Biochemist: The target is UPF0235 protein CEE42_14275 from Candidatus Lokiarchaeota: MDFIKIKSNNLYLLGIRVKTNSKKREILRCSETDYNLTILLRSKPIQNKANRELLNLIKKKLKVSSDQVQIIAGLKKADKILQVSFSENIVESDIINRIFN

The starting design is an 89-residue minibinder: GKKEKLKVRVFNDSDDPEQEEKLKKLVKEIKKLDANMSDEELKKEVARLIKKYLGIDVEKDIIVDSKKRRVVAFFKAEDGTILLTVIRQ

The predicted pose of the binder on its target:
């Protein structure tokens, strides 16, 4: 999945495109070549609120704590880069399973 | 061998038009590189071009992802953050 970039065995970057004001919170399916994972959020386009909703969703999906996920670029933009650290080494296929299953 | 080409993707967190213009020139030059060079040579050439066009020394921050046949540079520029991905296709 092109939206996932490995930095080390337990540290990954995720490319995410956020759409606010959605009727449902949803992680859209993506192709292997999509540069960003598109996520629909219910929050209004108030940056602070939408960013909190995004981080909560990702930490719950990836089963990490709040200090293990952060937005490291794109705080004020729809296209964001998240950094996720894992307590143990993890492979991309496990990350994909957590996100989509 | 195979007719490989380099695809370049850029995330630019800056609205500075001067930085955007430098990134366009950088991307154009990266696409001219020999797609058959080794991963380590590609990493060094990408780092050289980033230094030439952006003035930033990033060689330590470039990750070779051999499984996905790509080189990933994630670094802070003068204005904002850049994620640059060079993919063999």
């Amino acid at each position: 999945m092109d939206f996932i970039k490995i930095k080390s065995n337990n540290l990954y970057l995720l490319g995410i495109r956020v759409k606010t004001n959605s009727k449902k919170r949803e992680i859209l399916r993506c192709s292997e070549t999509d540069y960003n994972l598109t996520i629909l959020l219910r929050s209004k386009p108030i940056q602070n609120k939408a960013n909190r909703e995004l981080l909560n969703l990702i930490k719950k999906k990836l089963k990490v704590s709040s200090d293990q996920v952060q937005i490291i670029a794109g705080l004020k933009k729809a296209d964001k880069i998240l950094q996720v650290s894992f307590s143990e080494n993890i492979v991309e296929s496990d990350i994909i399973n957590r996100i989509f299953n | 061998g195979k007719k490989e080409k380099l695809k370049v993707r850029v995330f630019n967190d800056s609205d500075d038009p001067e930085q955007e213009e430098k990134l366009k020139k950088l991307v154009k030059e990266i696409k001219k590189l020999d797609a058959n060079m080794s991963d380590e040579e590609l990493k060094k050439e990408v780092a050289r071009l980033i230094k030439k066009y952006l003035g930033i020394d990033v060689e330590k921050d470039i990750i070779v992802d051999s499984k996905k046949r790509r080189v990933v540079a994630f670094f802070k520029a003068e204005d904002g953050t850049i994620l640059l991905t060079v993919i063999r296709q």

Where do they meet?

Structural biologist: Every structure and binding outcome here comes from computation rather than experiment. The binder's sheet lies against the target's strands and neighboring loops. Binder F11, F74, T81 and L83 cover a largely nonpolar patch around target L13, I72, A73 and I81. Binder D13 and D15 reach target K77, while binder K68 and R70 hydrogen-bond to backbone near the target's N-terminus. Each step is compared with the reference, the best design so far.

Biochemist: Does R9H undermine what the starting design does well?

Structural biologist: No, it is predicted to build on it, and becomes the reference. In the binder's first strand, histidine rests against target Y35 as arginine does. Binder K68 loses its hydrogen bond to target I4, and binder F74 its contact with target I81, so the contacts don't explain the gain.

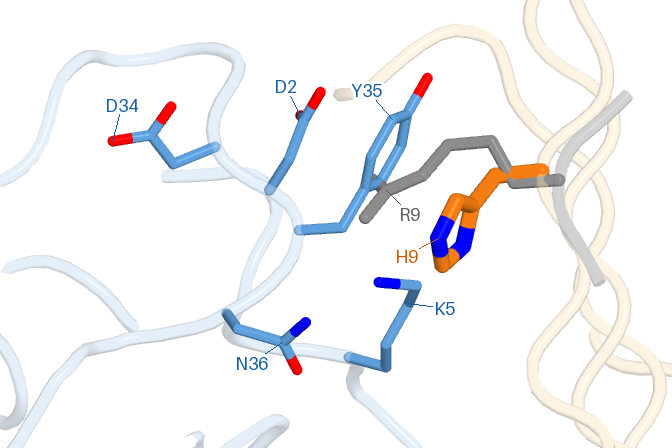
R9H near target D2, K5 and Y35, with the old side chain gray, the new one orange and target residues blue. Only one of the repeated predictions is pictured each time, with dashes for its possible hydrogen bonds; some don't hold up in repeat predictions, and the text doesn't count them.

Biochemist: How does D13Q stack up against the reference?

Structural biologist: Behind it in predicted binding. This loop aspartate hydrogen-bonds to the backbone of target G74. Glutamine trades that bond for contact with target A73, keeping its own backbone bond to target K77. The shorter carboxylate probably fits this loop better.

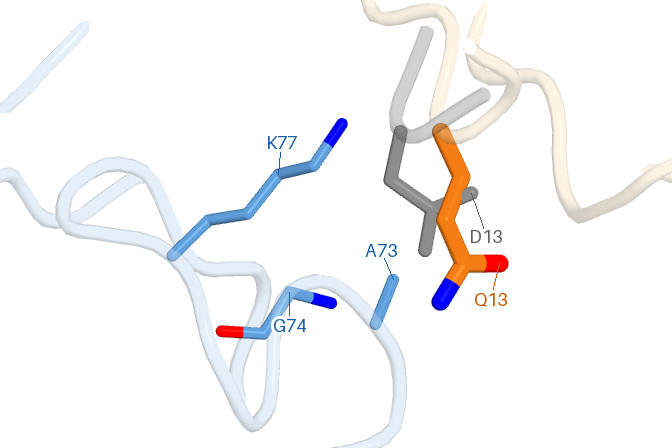
D13Q beside target A73, G74 and K77.

Biochemist: Does F11L enhance binding?

Structural biologist: No, predicted binding drops sharply. The first-strand phenylalanine spans target A73, D79, K80 and I81, whereas leucine yields no reliable model of the complex. Hydrophobicity alone seems insufficient here.

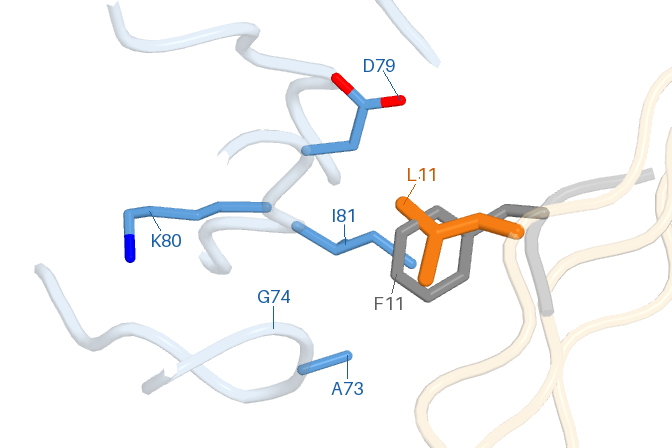
F11L with target A73, D79, K80 and I81.

Biochemist: How would F74K change engagement with the target?

Structural biologist: It is expected to weaken it greatly. From the third strand, phenylalanine contacts target L13 and I72; with lysine, the binder cannot be placed with confidence. Burying a charge against those nonpolar residues is probably costly.

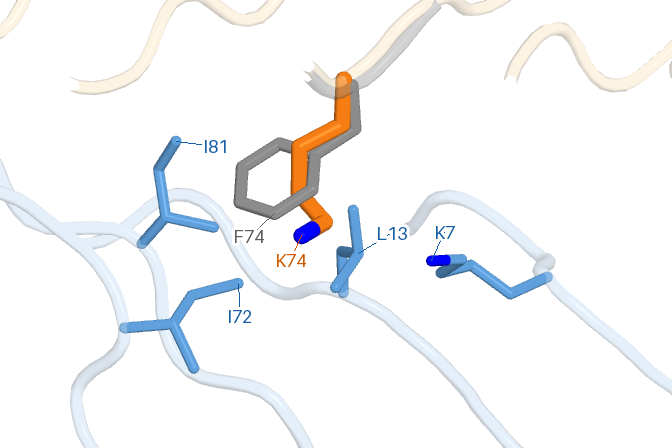
F74K among target K7, L13, I72 and I81.

Biochemist: What does S14N do to affinity?

Structural biologist: It leaves predicted affinity about the same, so serine stays. Both polar side chains only graze target K77 from their loop.

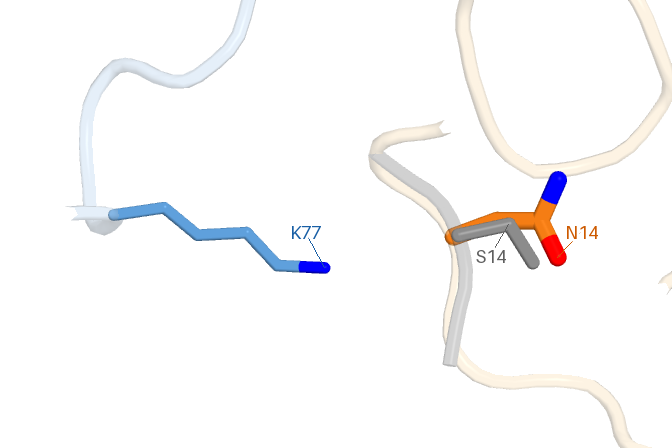
S14N next to target K77.

Biochemist: Is D65H a neutral replacement?

Structural biologist: No, it is computed to be detrimental. The second-strand aspartate hardly reaches target I6, while histidine lies against it and hydrogen-bonds to its backbone. Binder I63 also gains contact with target K7. These added contacts leave the decline unexplained.

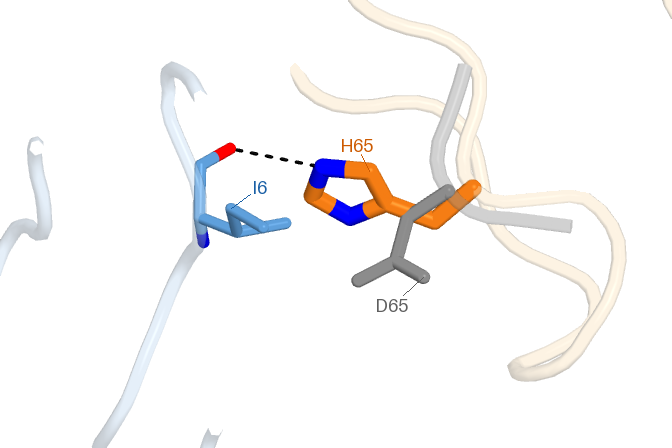
D65H alongside target I6.

Biochemist: Does R70E undermine the reference's strengths?

Structural biologist: No, the prediction is that it builds on them. In the third strand, arginine forms a salt bridge with target D2 and bonds to the backbone of target I4, but sits near the positive target K5. Glutamate gives up both bonds and pairs with that lysine, which apparently outweighs its own closeness to the negative D2. Binder K68 also regains its bond to target I4, and binder I63 meets target K7. The reference is now R9H+R70E.

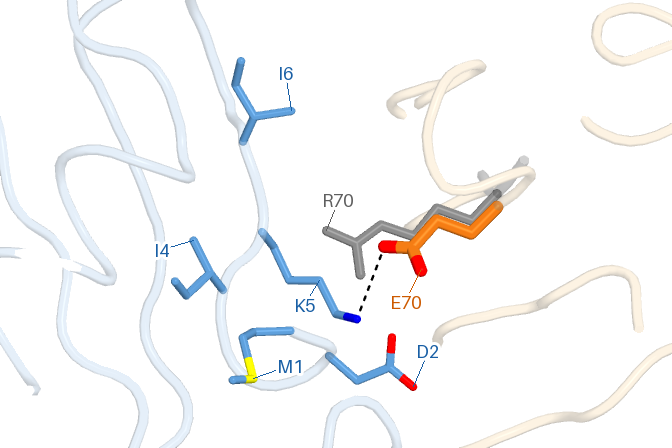
R70E with target D2, I4 and K5.

Biochemist: How does V64I compare with that reference?

Structural biologist: Roughly level in modelled binding, and it is not kept. Neither residue makes lasting target contact from this second-strand position. Binder D13 loses its backbone bond to target K77, and binder V72 its contact with target K5, at no evident cost.

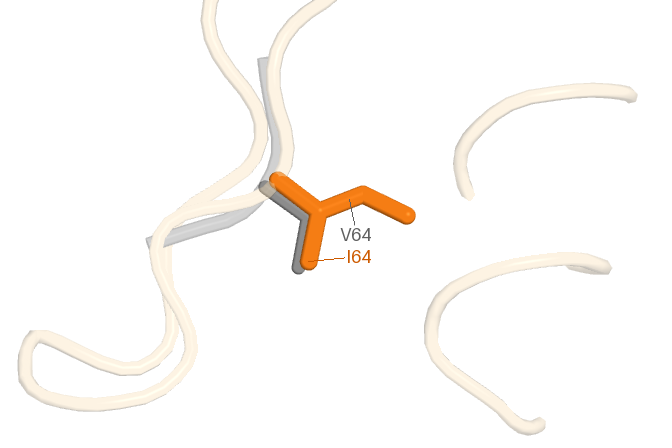
V64I, with no target residue close enough to draw.

Biochemist: Does I63M improve binding?

Structural biologist: No, predicted binding is essentially unaltered, so isoleucine stays. Either side chain leans on target K7 from the second strand, although with methionine the backbone bond from binder D13 to target K77 disappears.

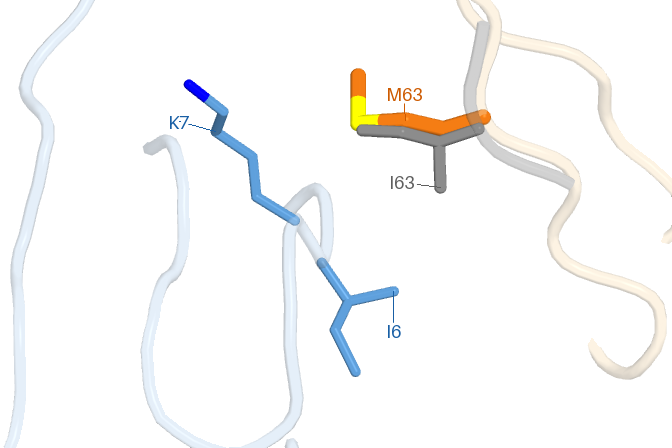
I63M near target I6 and K7.

Biochemist: How would L83N affect engagement?

Structural biologist: It weakens modelled engagement severely. This fourth-strand leucine lightly brushes target K5, L13 and I81. Asparagine settles against I81, and binder V72 loses contact with target K5. A polar amide probably suits these greasy surroundings poorly.

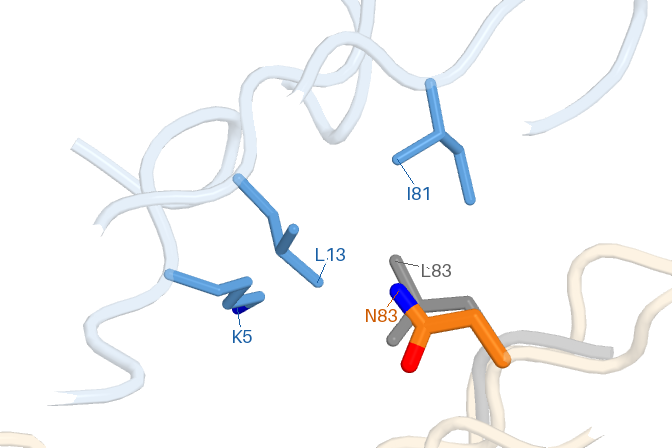
L83N facing target K5, L13 and I81.

Biochemist: And what does L83Y do to affinity?

Structural biologist: It greatly reduces predicted affinity. Tyrosine presses more closely than leucine on target K5 and I81, and binder N12 gains a backbone bond to target K77. However, binder F11, D13 and V72 lose contacts with target K80, K77 and K5, respectively. The larger ring may shift the surrounding interface.

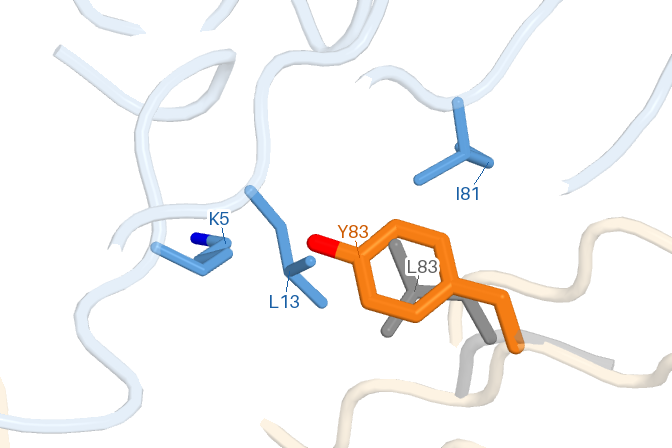
L83Y with target K5, L13 and I81.

Biochemist: Is D61Q neutral for binding?

Structural biologist: Yes, about neutral by prediction, and it is not carried forward. Neither loop residue holds a contact with the target, and binder V72 parts from target K5 with little consequence.

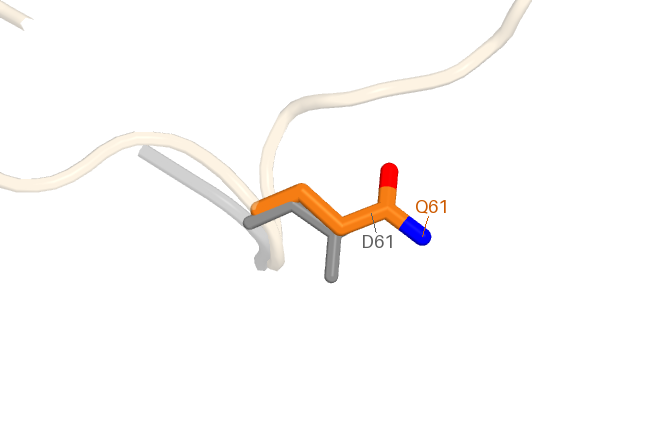
D61Q, with no target residue near enough to show.

Biochemist: Does F11V undermine what the reference does well?

Structural biologist: Yes, it badly undermines predicted binding. Phenylalanine's broad contact with target A73, D79, K80 and I81 gives way to a complex with no dependable arrangement. Valine is probably too short to cover that surface.

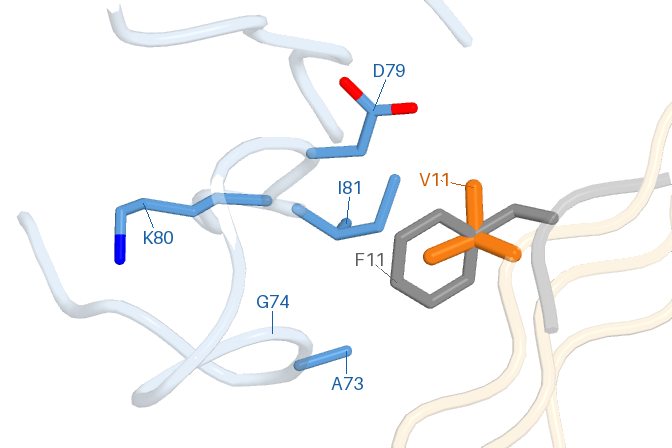
F11V beside target A73, D79, K80 and I81.

Biochemist: How does T85S stack up?

Structural biologist: Ahead in predicted binding, so it joins the reference. Threonine in the fourth strand rests on target K5, which serine, lacking the methyl, only skims. Binder K7 gains a salt bridge with target D2, and binder E70 no longer sits close to that like charge. Binder V72 and I87 lose contact with target K5 and Y35, respectively, so the benefit may come from better charge pairing.

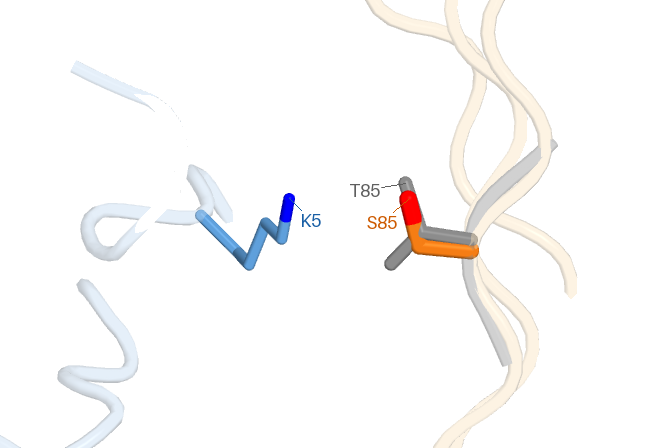
T85S next to target K5.

Biochemist: Does L83F enhance binding?

Structural biologist: No, computed binding falls steeply. Leucine now just brushes target L13 and I81, while phenylalanine presses on both and on target K5. The bridge from binder K7 to target D2 breaks, binder F11 and D13 lose contacts with target K80 and K77, and binder K68 approaches the like-charged target K5. As with tyrosine, added bulk seems to disturb contacts elsewhere.

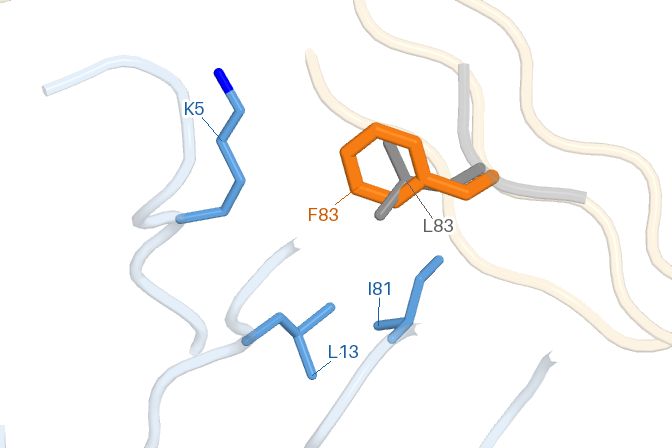
L83F among target K5, L13 and I81.

Biochemist: How would T81P change engagement?

Structural biologist: It is predicted to weaken it. Both residues touch target A73, and binder L83 gains contact with target I81, so the contacts offer no clear cause. Proline lacks a backbone NH and may distort the fourth strand.

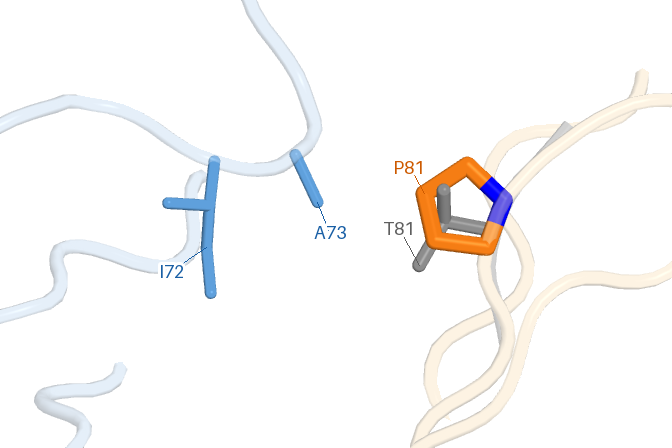
T81P near target I72 and A73.

Biochemist: What does F11I do to affinity?

Structural biologist: It lowers expected affinity by a wide margin. Of phenylalanine's partners, isoleucine retains only target I81. The bonds from binder K7 to target D2 and from binder D13 to target K77 also go. New contacts from binder D13, S14 and L83 to target A73, K77 and I81, respectively, don't compensate. Together with leucine and valine, this suggests that the site needs a broad, flat ring.

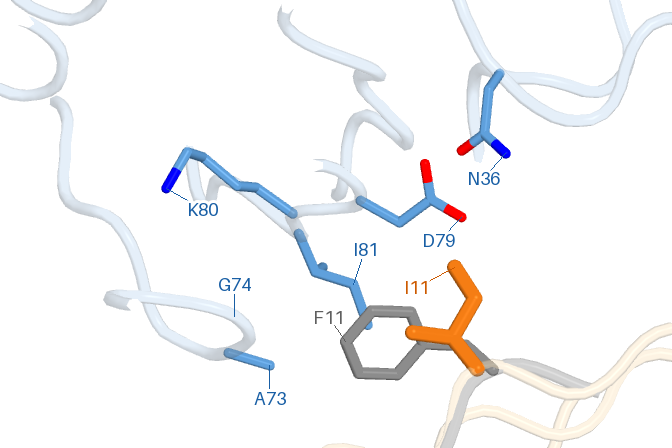
F11I with target A73, D79, K80 and I81.

Biochemist: Which design is best overall?

Structural biologist: R9H+R70E+T85S, which has a confidently modelled interface and is predicted to bind far better than the start: GKKEKLKVHVFNDSDDPEQEEKLKKLVKEIKKLDANMSDEELKKEVARLIKKYLGIDVEKDIIVDSKKREVVAFFKAEDGTILLSVIRQ

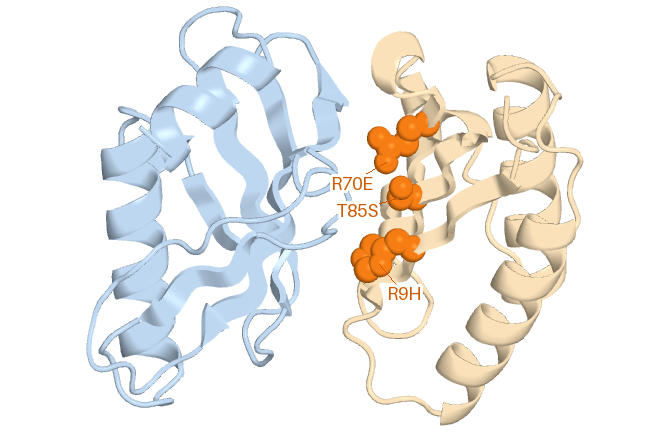
The final complex, with the target pale blue, the binder pale orange and the changed side chains as orange spheres.

Biochemist: So what does this target want from a binder?

Structural biologist: The predictions favor phenylalanines at binder positions 11 and 74, the first over target A73, D79, K80 and I81, the second against target L13, I72 and I81. Nearby, they favor leucine at binder position 83, despite its light contact, and threonine at 81.

Around that core, they favor complementary polar groups. Binder E70 pairs with target K5, and binder D13 bonds to the backbone of target G74. Binder K7, D15 and K68 form salt bridges with target D2, K77 and E92, respectively, though no step tests them directly. Histidine is preferred at binder position 9, against target Y35, and the smaller serine at binder position 85.

On the binder, the predictions argue against aliphatic replacements at 11, lysine at 74, an amide or aromatic ring at 83, proline at 81, glutamine at 13 and histidine at 65. The replacements tried at 14, 61, 63 and 64 make little difference. Extra contact at one position is a poor guide to predicted binding, especially when it costs interactions elsewhere.